# Shaping a minibinder interface against dihydroneopterin aldolase

The target was dihydroneopterin aldolase from Chitinophagaceae, an enzyme of folate biosynthesis. The site combined a short helical stretch with neighboring strands and loops.

Target sequence: MSQLITIRLEQLRFFAYHGLYEAEKKTGNEFEMNLAVTFTREDGIITHLADTLDYAAIYELVKAEMQRPRELLETFLTELAVLLHEQFPAIIHVSMSLYKLTVPIANFAGRVGVELEKSY

Starting minibinder, 93 residues long: QLVPDTPENRKRFKKILRELRPIFKKAYKLMKENPSIKKKHGAQVFHSYNTYLRLLRENDPRDLKHLEIVHEFMKELYKKMQREKRENKKRGQ

Predicted complex (target, then binder):
């Protein structure tokens, strides 16, 4: 018998230089990210760090990748999904969203984002 | 990266917001009066202004680093736009 455990890192805020527009590449943007990773364990009480995923290590991977600009947000998310599974092989599913908070369009009100759902 | 919400950072955050307002007002006026400059620099001004409005609305001093980047960028961009206006005037534009 097994159980599913999801670790959530929500409303993460990053300053980064992702984007196709030159204005975004020059002055950057603020991004908001949500991340949920799911893994399985045998039934029972989890009492040891080795039996869960280290969310601080997950955060540091995301933070490091956020500082490597991509033109497409979809590229960022699909590459991050690969890296997450490589570093944390116990992950069986990820759910991610990434929003840029500003666009270089006159009078634009709103935000633009992408979401990725992936099973391994 | 975010900075701590301290009295010093709050004071600097507010100061930069006040300094940016007239820079944007002048940059928008210059672009309205000079369509070639608007075509060349407009997207950068729009992105920076939309960022400024968001930072003003959210009023969160932890975003001070982002606001400082916008501030330094707009000061230099506006100076560049002014030089181009003067150069266009010399060429009879």
């Amino acid at each position: 018998m097994s159980q599913l455990i999801t670790i959530r890192l929500e409303q993460l805020r990053f300053f980064a230089y992702h984007g196709l527009y030159e204005a975004e590449k020059k002055t950057g943007n603020e991004f908001e990210m949500n991340l949920a990773v799911t893994f399985t364990r045998e039934d029972g009480i989890i009492t040891h760090l080795a039996d869960t995923l280290d969310y601080a290590a997950i955060y540091e991977l995301v933070k490091a990748e956020m500082q490597r600009p991509r033109e497409l947000l979809e590229t960022f998310l699909t590459e991050l999904a690969v890296l997450l599974h490589e570093q944390f092989p116990a992950i069986i599913h990820v759910s991610m969203s990434l929003y840029k908070l500003t666009v270089p369009i006159a009078n634009f009100a709103g935000r633009v984002g992408v979401e990725l759902e992936k099973s391994y | 990266q975010l900075v701590p919400d301290t009295p010093e950072n709050r004071k600097r955050f507010k100061k930069i917001l006040r300094e940016l307002r007239p820079i944007f007002k002048k940059a928008y006026k210059l672009m309205k009066e000079n369509p070639s400059i608007k075509k060349k620099h407009g997207a950068q001004v729009f992105h920076s202004y939309n960022t400024y409005l968001r930072l003003l609305r959210e009023n969160d001093p932890r975003d001070l680093k982002h606001l400082e980047i916008v501030h330094e960028f707009m000061k230099e961009l506006y100076k560049k736009m002014q030089r181009e206006k003067r150069e266009n005037k010399k060429r009879g534009q």

On the target, the helical stretch ran from Glu22 to Thr27, Phe15, Asn29 and Glu30 lay in strands, and Leu101 to Ala106 formed a loop. The binder faced this surface with its second and third helices.

None of these binders was made or assayed, and all structures and outcomes were computed. Each step applied one or more substitutions to the running best, initially the starting design.

## Step 1. Phe46→Gln

Phe46, in binder helix 2, rested against target Ala106. The prediction for Phe46→Gln was probably no real difference in affinity, and the starting design was retained. The variant could not be placed reliably on the target, so the glutamine's contacts were unknown.

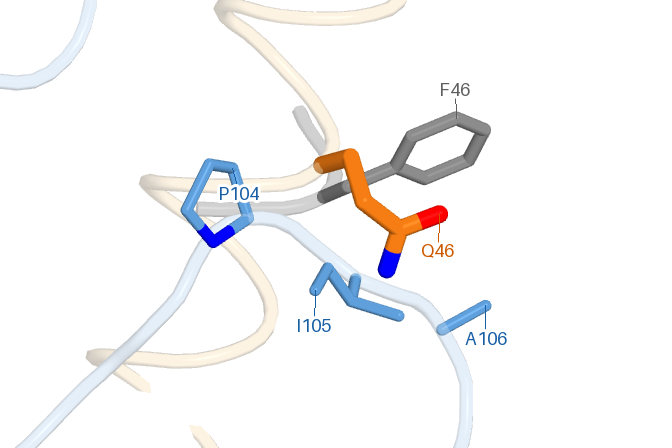
Phe46→Gln beside target Pro104, Ile105 and Ala106, with the old side chain gray, the new one orange and target residues blue. Throughout, dashed lines are the polar contacts of just the one model drawn; the text counts only contacts that most of the models share.

## Step 2. Ala43→Ser, Arg54→Met and His66→Ser

In binder helix 2, Ala43 grazed target Ala23 and Pro104, while Arg54 formed a salt bridge with target Glu30, touched Leu101 and lay near the like-charged Arg13. His66, in helix 3, met target Phe15, Asn29 and Glu30. The binder bearing these substitutions was predicted to underperform the running best. No dependable binding geometry emerged. Losing the salt bridge or the histidine's packing may have contributed.

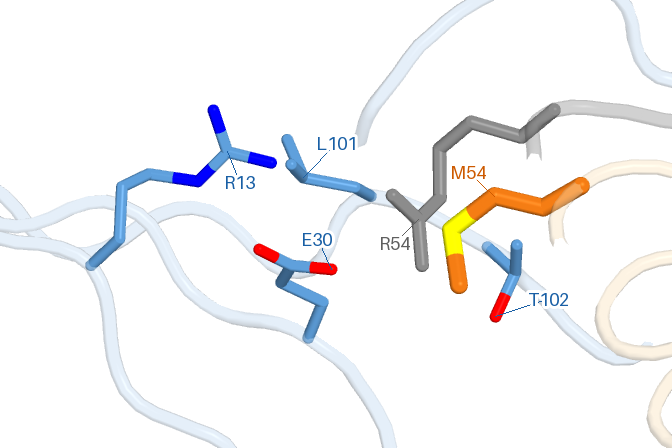
Arg54→Met near target Arg13, Glu30, Leu101 and Thr102.

## Step 3. Leu2→Gln, His47→Asn and Asp63→Ser

In the binder's loops, Leu2 had no steady partner and Asp63 lay near the like-charged target Glu30. His47, in helix 2, touched target Ala23, Glu24, Thr102 and Pro104 and hydrogen-bonded to the Gly28 backbone. Following these substitutions, the binder was expected to bind more weakly. Its placement was uncertain, although removal of the well-surrounded histidine ring was a plausible cost.

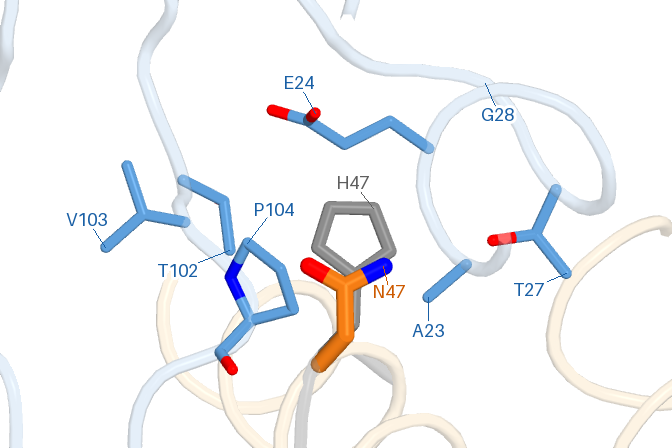
His47→Asn, superimposed on the earlier design's pose, near target Ala23, Gly28 and Pro104.

## Step 4. His47→Phe

Binder His47 spanned the target's helix and loop while bonding to the Gly28 backbone. The prediction for His47→Phe was a large gain in affinity, and the variant became the running best.

Phenylalanine gave up the hydrogen bond but kept all four packing partners and added target Asn29 and Val103. This suggested that the pocket rewarded a larger, nonpolar ring more than a polar bond. Elsewhere, binder Ala43 reached target Tyr21 and binder Gln44 bonded to the target's Glu22 backbone, while binder Glu58 lost its salt bridge to target Arg13.

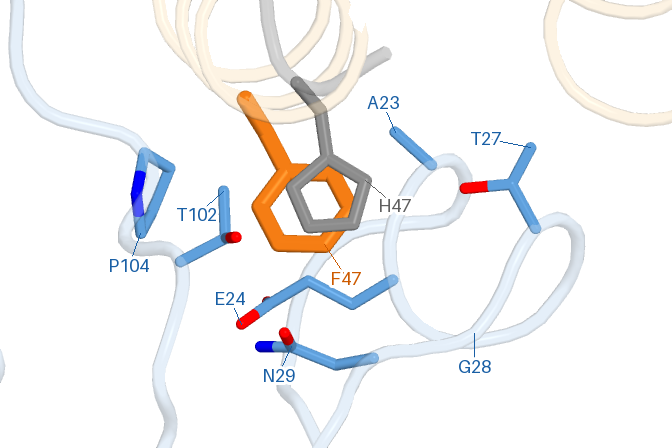
His47→Phe among target Ala23, Glu24, Asn29, Thr102 and Pro104.

## Step 5. Gln44→Asp

Gln44, in binder helix 2, lay against target Tyr21, Glu22 and Ala23, hydrogen-bonding to the backbone of the last two. The binder bearing Gln44→Asp fell far below the running best in predicted binding.

Aspartate kept both bonds but no longer reached Tyr21. Binder Phe46 shifted from target Ile105 and Ala106 toward Thr102 and Val103, and binder Phe47 lost target Thr102. The cost may have come from this altered seating on the loop.

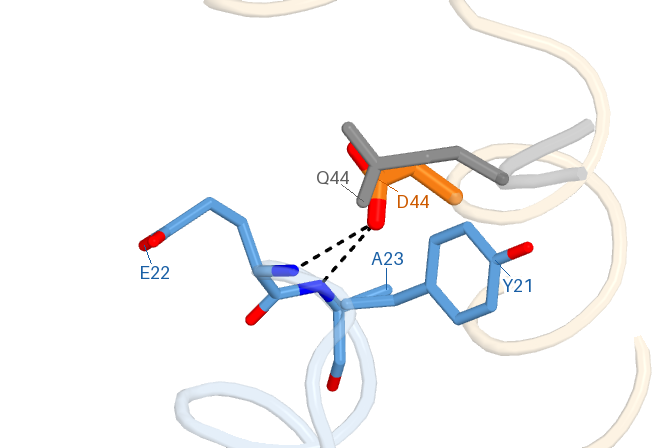
Gln44→Asp beside target Tyr21, Glu22 and Ala23.

## Step 6. Gln1→Trp, Gln44→His and Phe47→His

The binder's terminal Gln1 touched target Phe15 and hydrogen-bonded to Tyr17. Binder Gln44 held the start of the target helix, and Phe47 filled the pocket. Following these substitutions, modelled binding was weaker.

Trp1 met target Phe14, Phe15 and Glu30, while His44 kept only the Ala23 bond of the two to the target backbone. His47 regained its bond to target Gly28 but lost Asn29 and Val103. Reversing step 4 probably contributed, though the effects were not separated here.

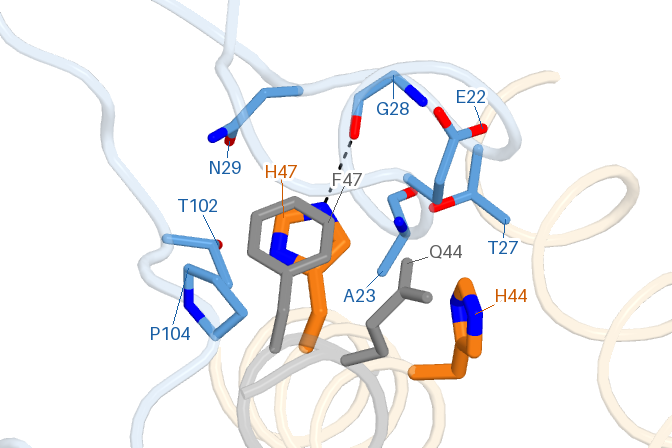
Phe47→His and Gln44→His near target Glu22, Ala23, Gly28 and Pro104.

## Step 7. Phe47→Gln, Arg54→Met and Phe73→Trp

Binder Phe47 occupied the pocket, and Arg54 bonded to target Glu30 and Thr102. Phe73, in binder helix 3, covered target Glu22, Ala23, Lys26 and Thr27. The calculations pointed to a large loss in affinity. They yielded no trustworthy complex, but giving up both the pocket ring and the salt bridge was a likely burden.

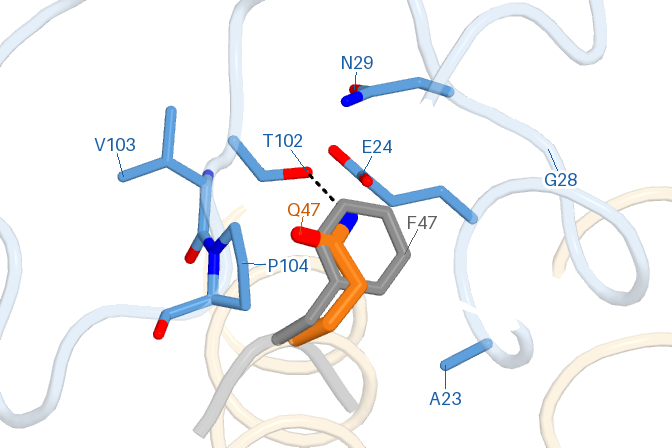
Phe47→Gln among target Ala23, Asn29, Val103 and Pro104.

## Step 8. Gln44→Asp, Phe46→Gln and Ile69→Leu

Binder Gln44 bonded to the target helix, Phe46 lay along target Pro104, Ile105 and Ala106, and Ile69, in binder helix 3, touched target Thr27. The binder bearing all three substitutions was predicted to outperform the running best, and they were carried forward alongside Phe47.

Asp44 kept both backbone bonds, and Gln46 and Leu69 kept their predecessors' partners, so the contacts did not explain the gain. Asp44 alone had been strongly unfavorable, and Gln46 neutral in the starting design. Their effects evidently could depend on context, and no single substitution could be credited.

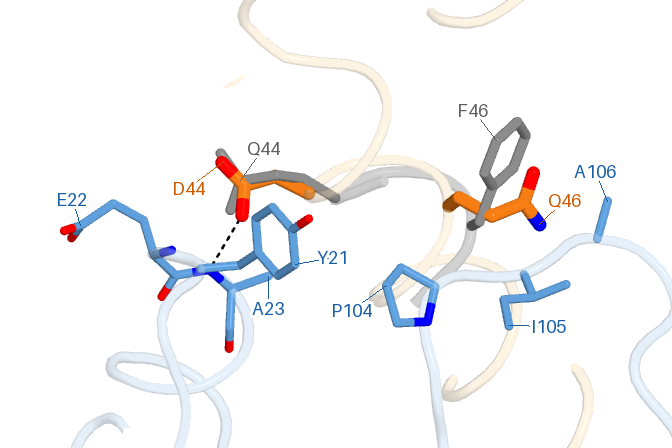
Gln44→Asp and Phe46→Gln beside target Tyr21 to Ala23 and Pro104 to Ala106.

## Step 9. Asn50→Leu

Asn50, in binder helix 2, hydrogen-bonded to the backbone of target Val103 and Ile105. Following Asn50→Leu, the binder was expected to bind far more weakly.

Leucine only brushed target Thr102 and Val103, and binder Gln46 lost its three loop contacts. An amide can both donate and accept hydrogen bonds, whereas leucine's side chain can do neither. The asparagine therefore appeared to fasten this loop to the binder.

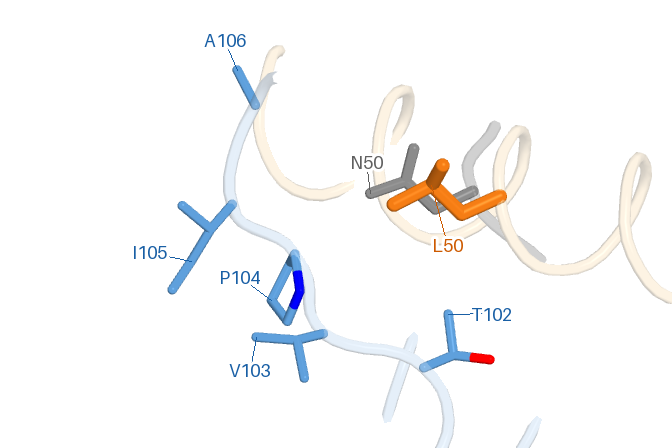
Asn50→Leu beside target Thr102 to Ala106.

## Step 10. Asp44→Glu, Leu69→Phe and Val70→Ile

Binder Asp44 bonded to the backbone of target Glu22 and Ala23. In binder helix 3, Leu69 rested on target Thr27, which Val70 scarcely reached. The prediction for this combination was a large loss in affinity. The binding geometry was unresolved, but all three side chains had grown, making crowding one possible cause.

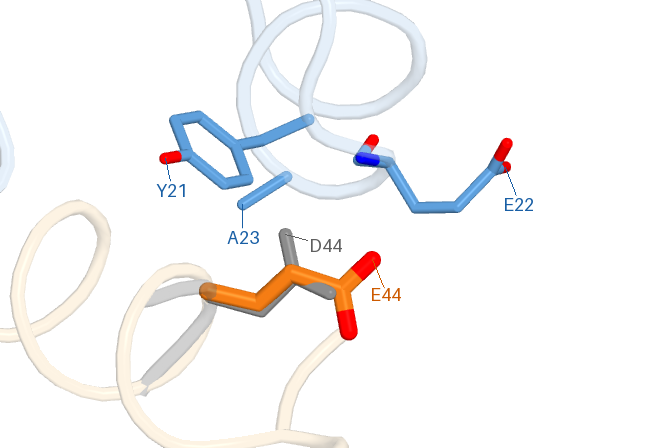
Asp44→Glu, superimposed on the earlier design's pose, beside target Tyr21, Glu22 and Ala23.

## Step 11. Asn50→Tyr

Binder Asn50 linked the backbone groups of target Val103 and Ile105. The binder bearing Asn50→Tyr was computed to underperform the running best by a wide margin.

Tyrosine reached farther along the target, touching Ala106 and bonding to the Asn107 backbone. Binder Gln46 lost target Ile105, and binder Phe47 lost target Val103. One displaced hydrogen bond apparently could not replace the original pair.

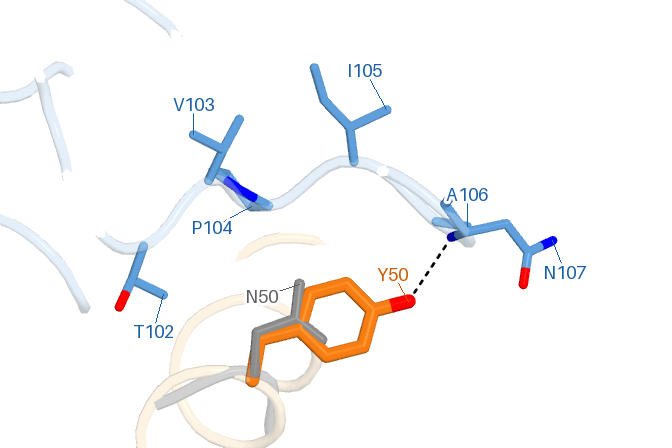
Asn50→Tyr beside target Val103, Ile105, Ala106 and Asn107.

## Step 12. Asp44→Leu, Gln46→Val and His66→Ser

Binder Asp44 held the target helix and Gln46 lay along the target loop, while binder His66 touched target Phe15 and bonded to the Thr27 backbone. Following these substitutions, predicted binding was much weaker. No reliable placement was found. Removing Asp44's hydrogen-bonding group and shortening residue 66 may have loosened both binder helices from the site.

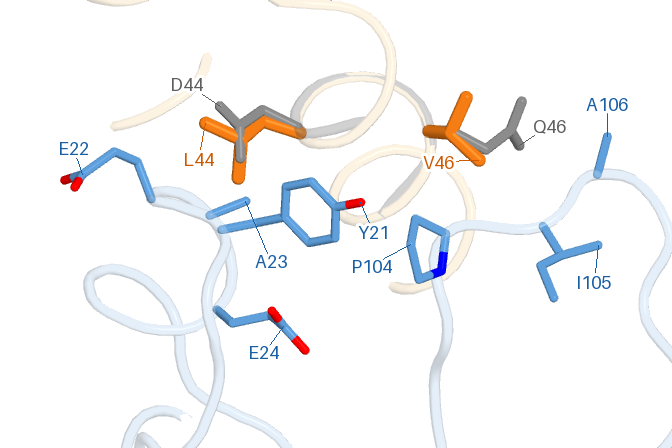
Asp44→Leu and Gln46→Val, superimposed on the earlier design's pose, near target Glu22, Ala23 and Pro104 to Ala106.

## Step 13. Gln46→Phe, Phe47→Leu and Phe73→Leu

Binder Gln46 met the target loop, Phe73 the target helix, and Phe47 the pocket between them. The calculations indicated a steep drop in affinity. The new contacts could not be assigned with confidence. Leucine is nonpolar but smaller than phenylalanine and lacks its flat face, so hydrophobicity alone may have been insufficient.

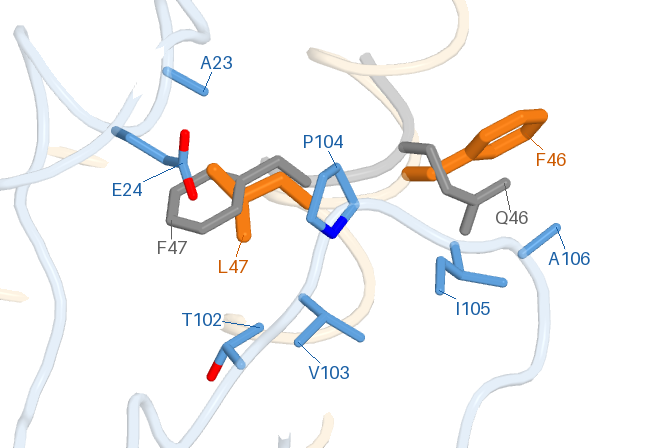
Phe47→Leu and Gln46→Phe near target Ala23, Glu24 and Thr102 to Ala106.

## Step 14. Phe47→Asp

Binder Phe47 was surrounded by target Ala23, Glu24, Asn29, Thr102, Val103 and Pro104. The binder bearing Phe47→Asp was predicted to fall far short of the running best. It had no well-defined position on the target. A small carboxylate would probably underfill the pocket, and burying its charge near target Glu24 would be costly.

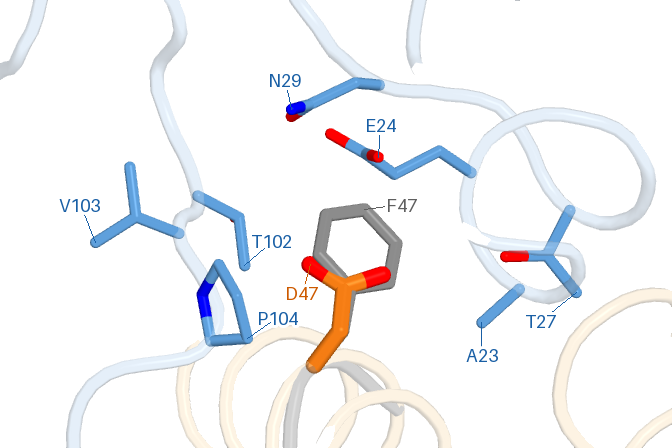
Phe47→Asp, superimposed on the earlier design's pose, among target Ala23, Glu24, Asn29 and Pro104.

## Step 15. Gln1→Met

Gln1, in the binder's terminal loop, leaned on target Phe15. Following Gln1→Met, the binder was expected to bind about as strongly as before, and glutamine was kept. Methionine met the same ring, and binder Leu69 gained a contact with target Tyr17. The terminus seemed to accept either flexible side chain.

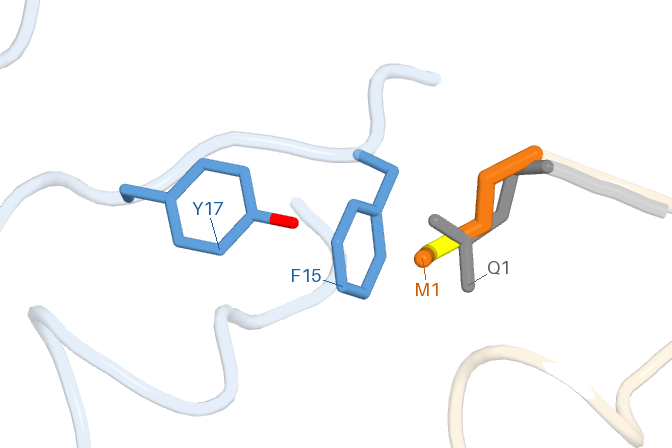
Gln1→Met beside target Phe15 and Tyr17.

## Step 16. Phe47→Tyr, Arg54→Met and Val70→Leu

Binder Phe47 filled the pocket, Arg54 paired with target Glu30 and touched Leu101, and binder Val70 grazed target Thr27. The prediction for these substitutions was a large loss in affinity.

Tyr47 kept most of the ring's contacts and hydrogen-bonded to target Asn29 and the Gly28 backbone. Met54 and Leu70 only skimmed target Thr102 and Thr27, respectively. The missing salt bridge or the cost of burying a hydroxyl may have outweighed the added bonds.

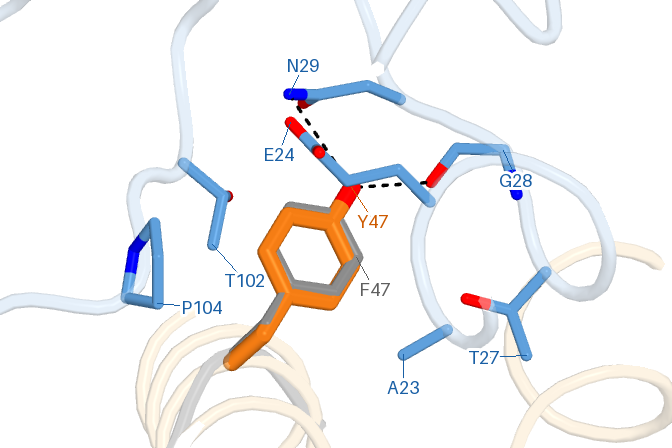
Phe47→Tyr among target Ala23, Gly28, Asn29 and Pro104.

## Step 17. Phe73→Tyr

Binder Phe73 lay across target Glu22, Ala23, Lys26 and Thr27. The binder bearing Phe73→Tyr was predicted to perform like the running best, which stayed unchanged. Tyrosine preserved those contacts and hydrogen-bonded to target Glu22, but that glutamate now lay close to binder Asp44. Charge repulsion or competition from water may have offset the bond.

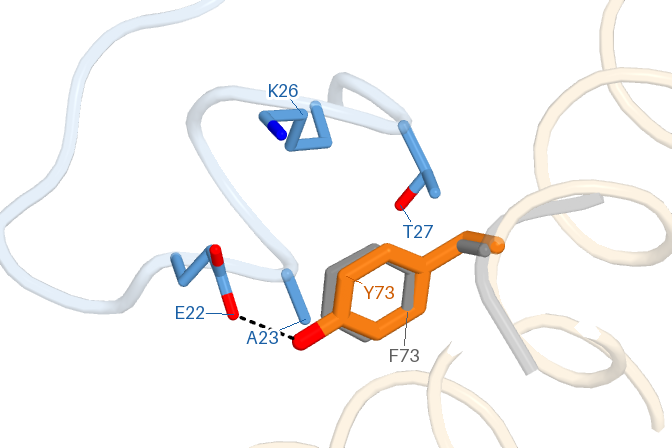
Phe73→Tyr against target Glu22, Ala23, Lys26 and Thr27.

## Step 18. Phe47→Ser

Binder Phe47 contacted the target's helix, strand and loop at once. Following Phe47→Ser, modelled binding was far weaker. Serine touched only target Pro104, and although binder Leu69 gained target Phe15, this apparently did little to compensate for a nearly empty pocket.

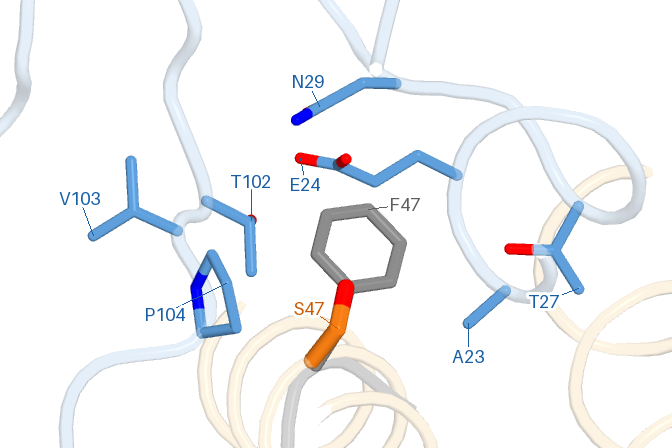
Phe47→Ser among target Ala23, Asn29, Val103 and Pro104.

## The final design and what the target favored

The overall best was the design from step 8, carrying Gln44→Asp, Phe46→Gln, His47→Phe and Ile69→Leu. Its predicted binding was far better than that of the start, and its interface was modelled with confidence.

Final sequence: QLVPDTPENRKRFKKILRELRPIFKKAYKLMKENPSIKKKHGADVQFSYNTYLRLLRENDPRDLKHLELVHEFMKELYKKMQREKRENKKRGQ

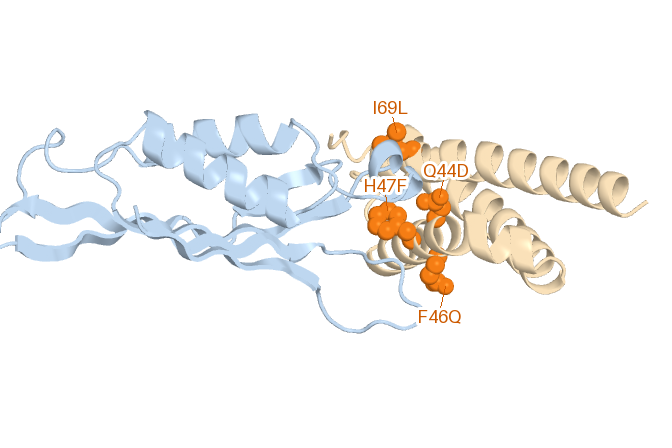
The final complex, with the target pale blue, the binder pale orange and side chains that differ from the start as orange spheres.

Most clearly, the predictions favored phenylalanine at binder position 47, filling the pocket between the target's helix and loop, and asparagine at 50, bonding to the backbone of target Val103 and Ile105. They disfavored small or polar residues at 47, and leucine or tyrosine at 50.

Around this core, the favored binder paired Arg54 with target Glu30, set His66 against target Phe15 and Thr27, and laid phenylalanine or tyrosine at 73 across the target helix. Support for Arg54 and His66 was less direct, because neither was changed alone. Binder Asp44, Gln46 and Leu69 were favored as a set, supplying backbone bonds, loop contact and nonpolar packing, respectively. The predictions argued against introducing Asp44 by itself, and against trading close packing or the Glu30 salt bridge for extra hydrogen bonds.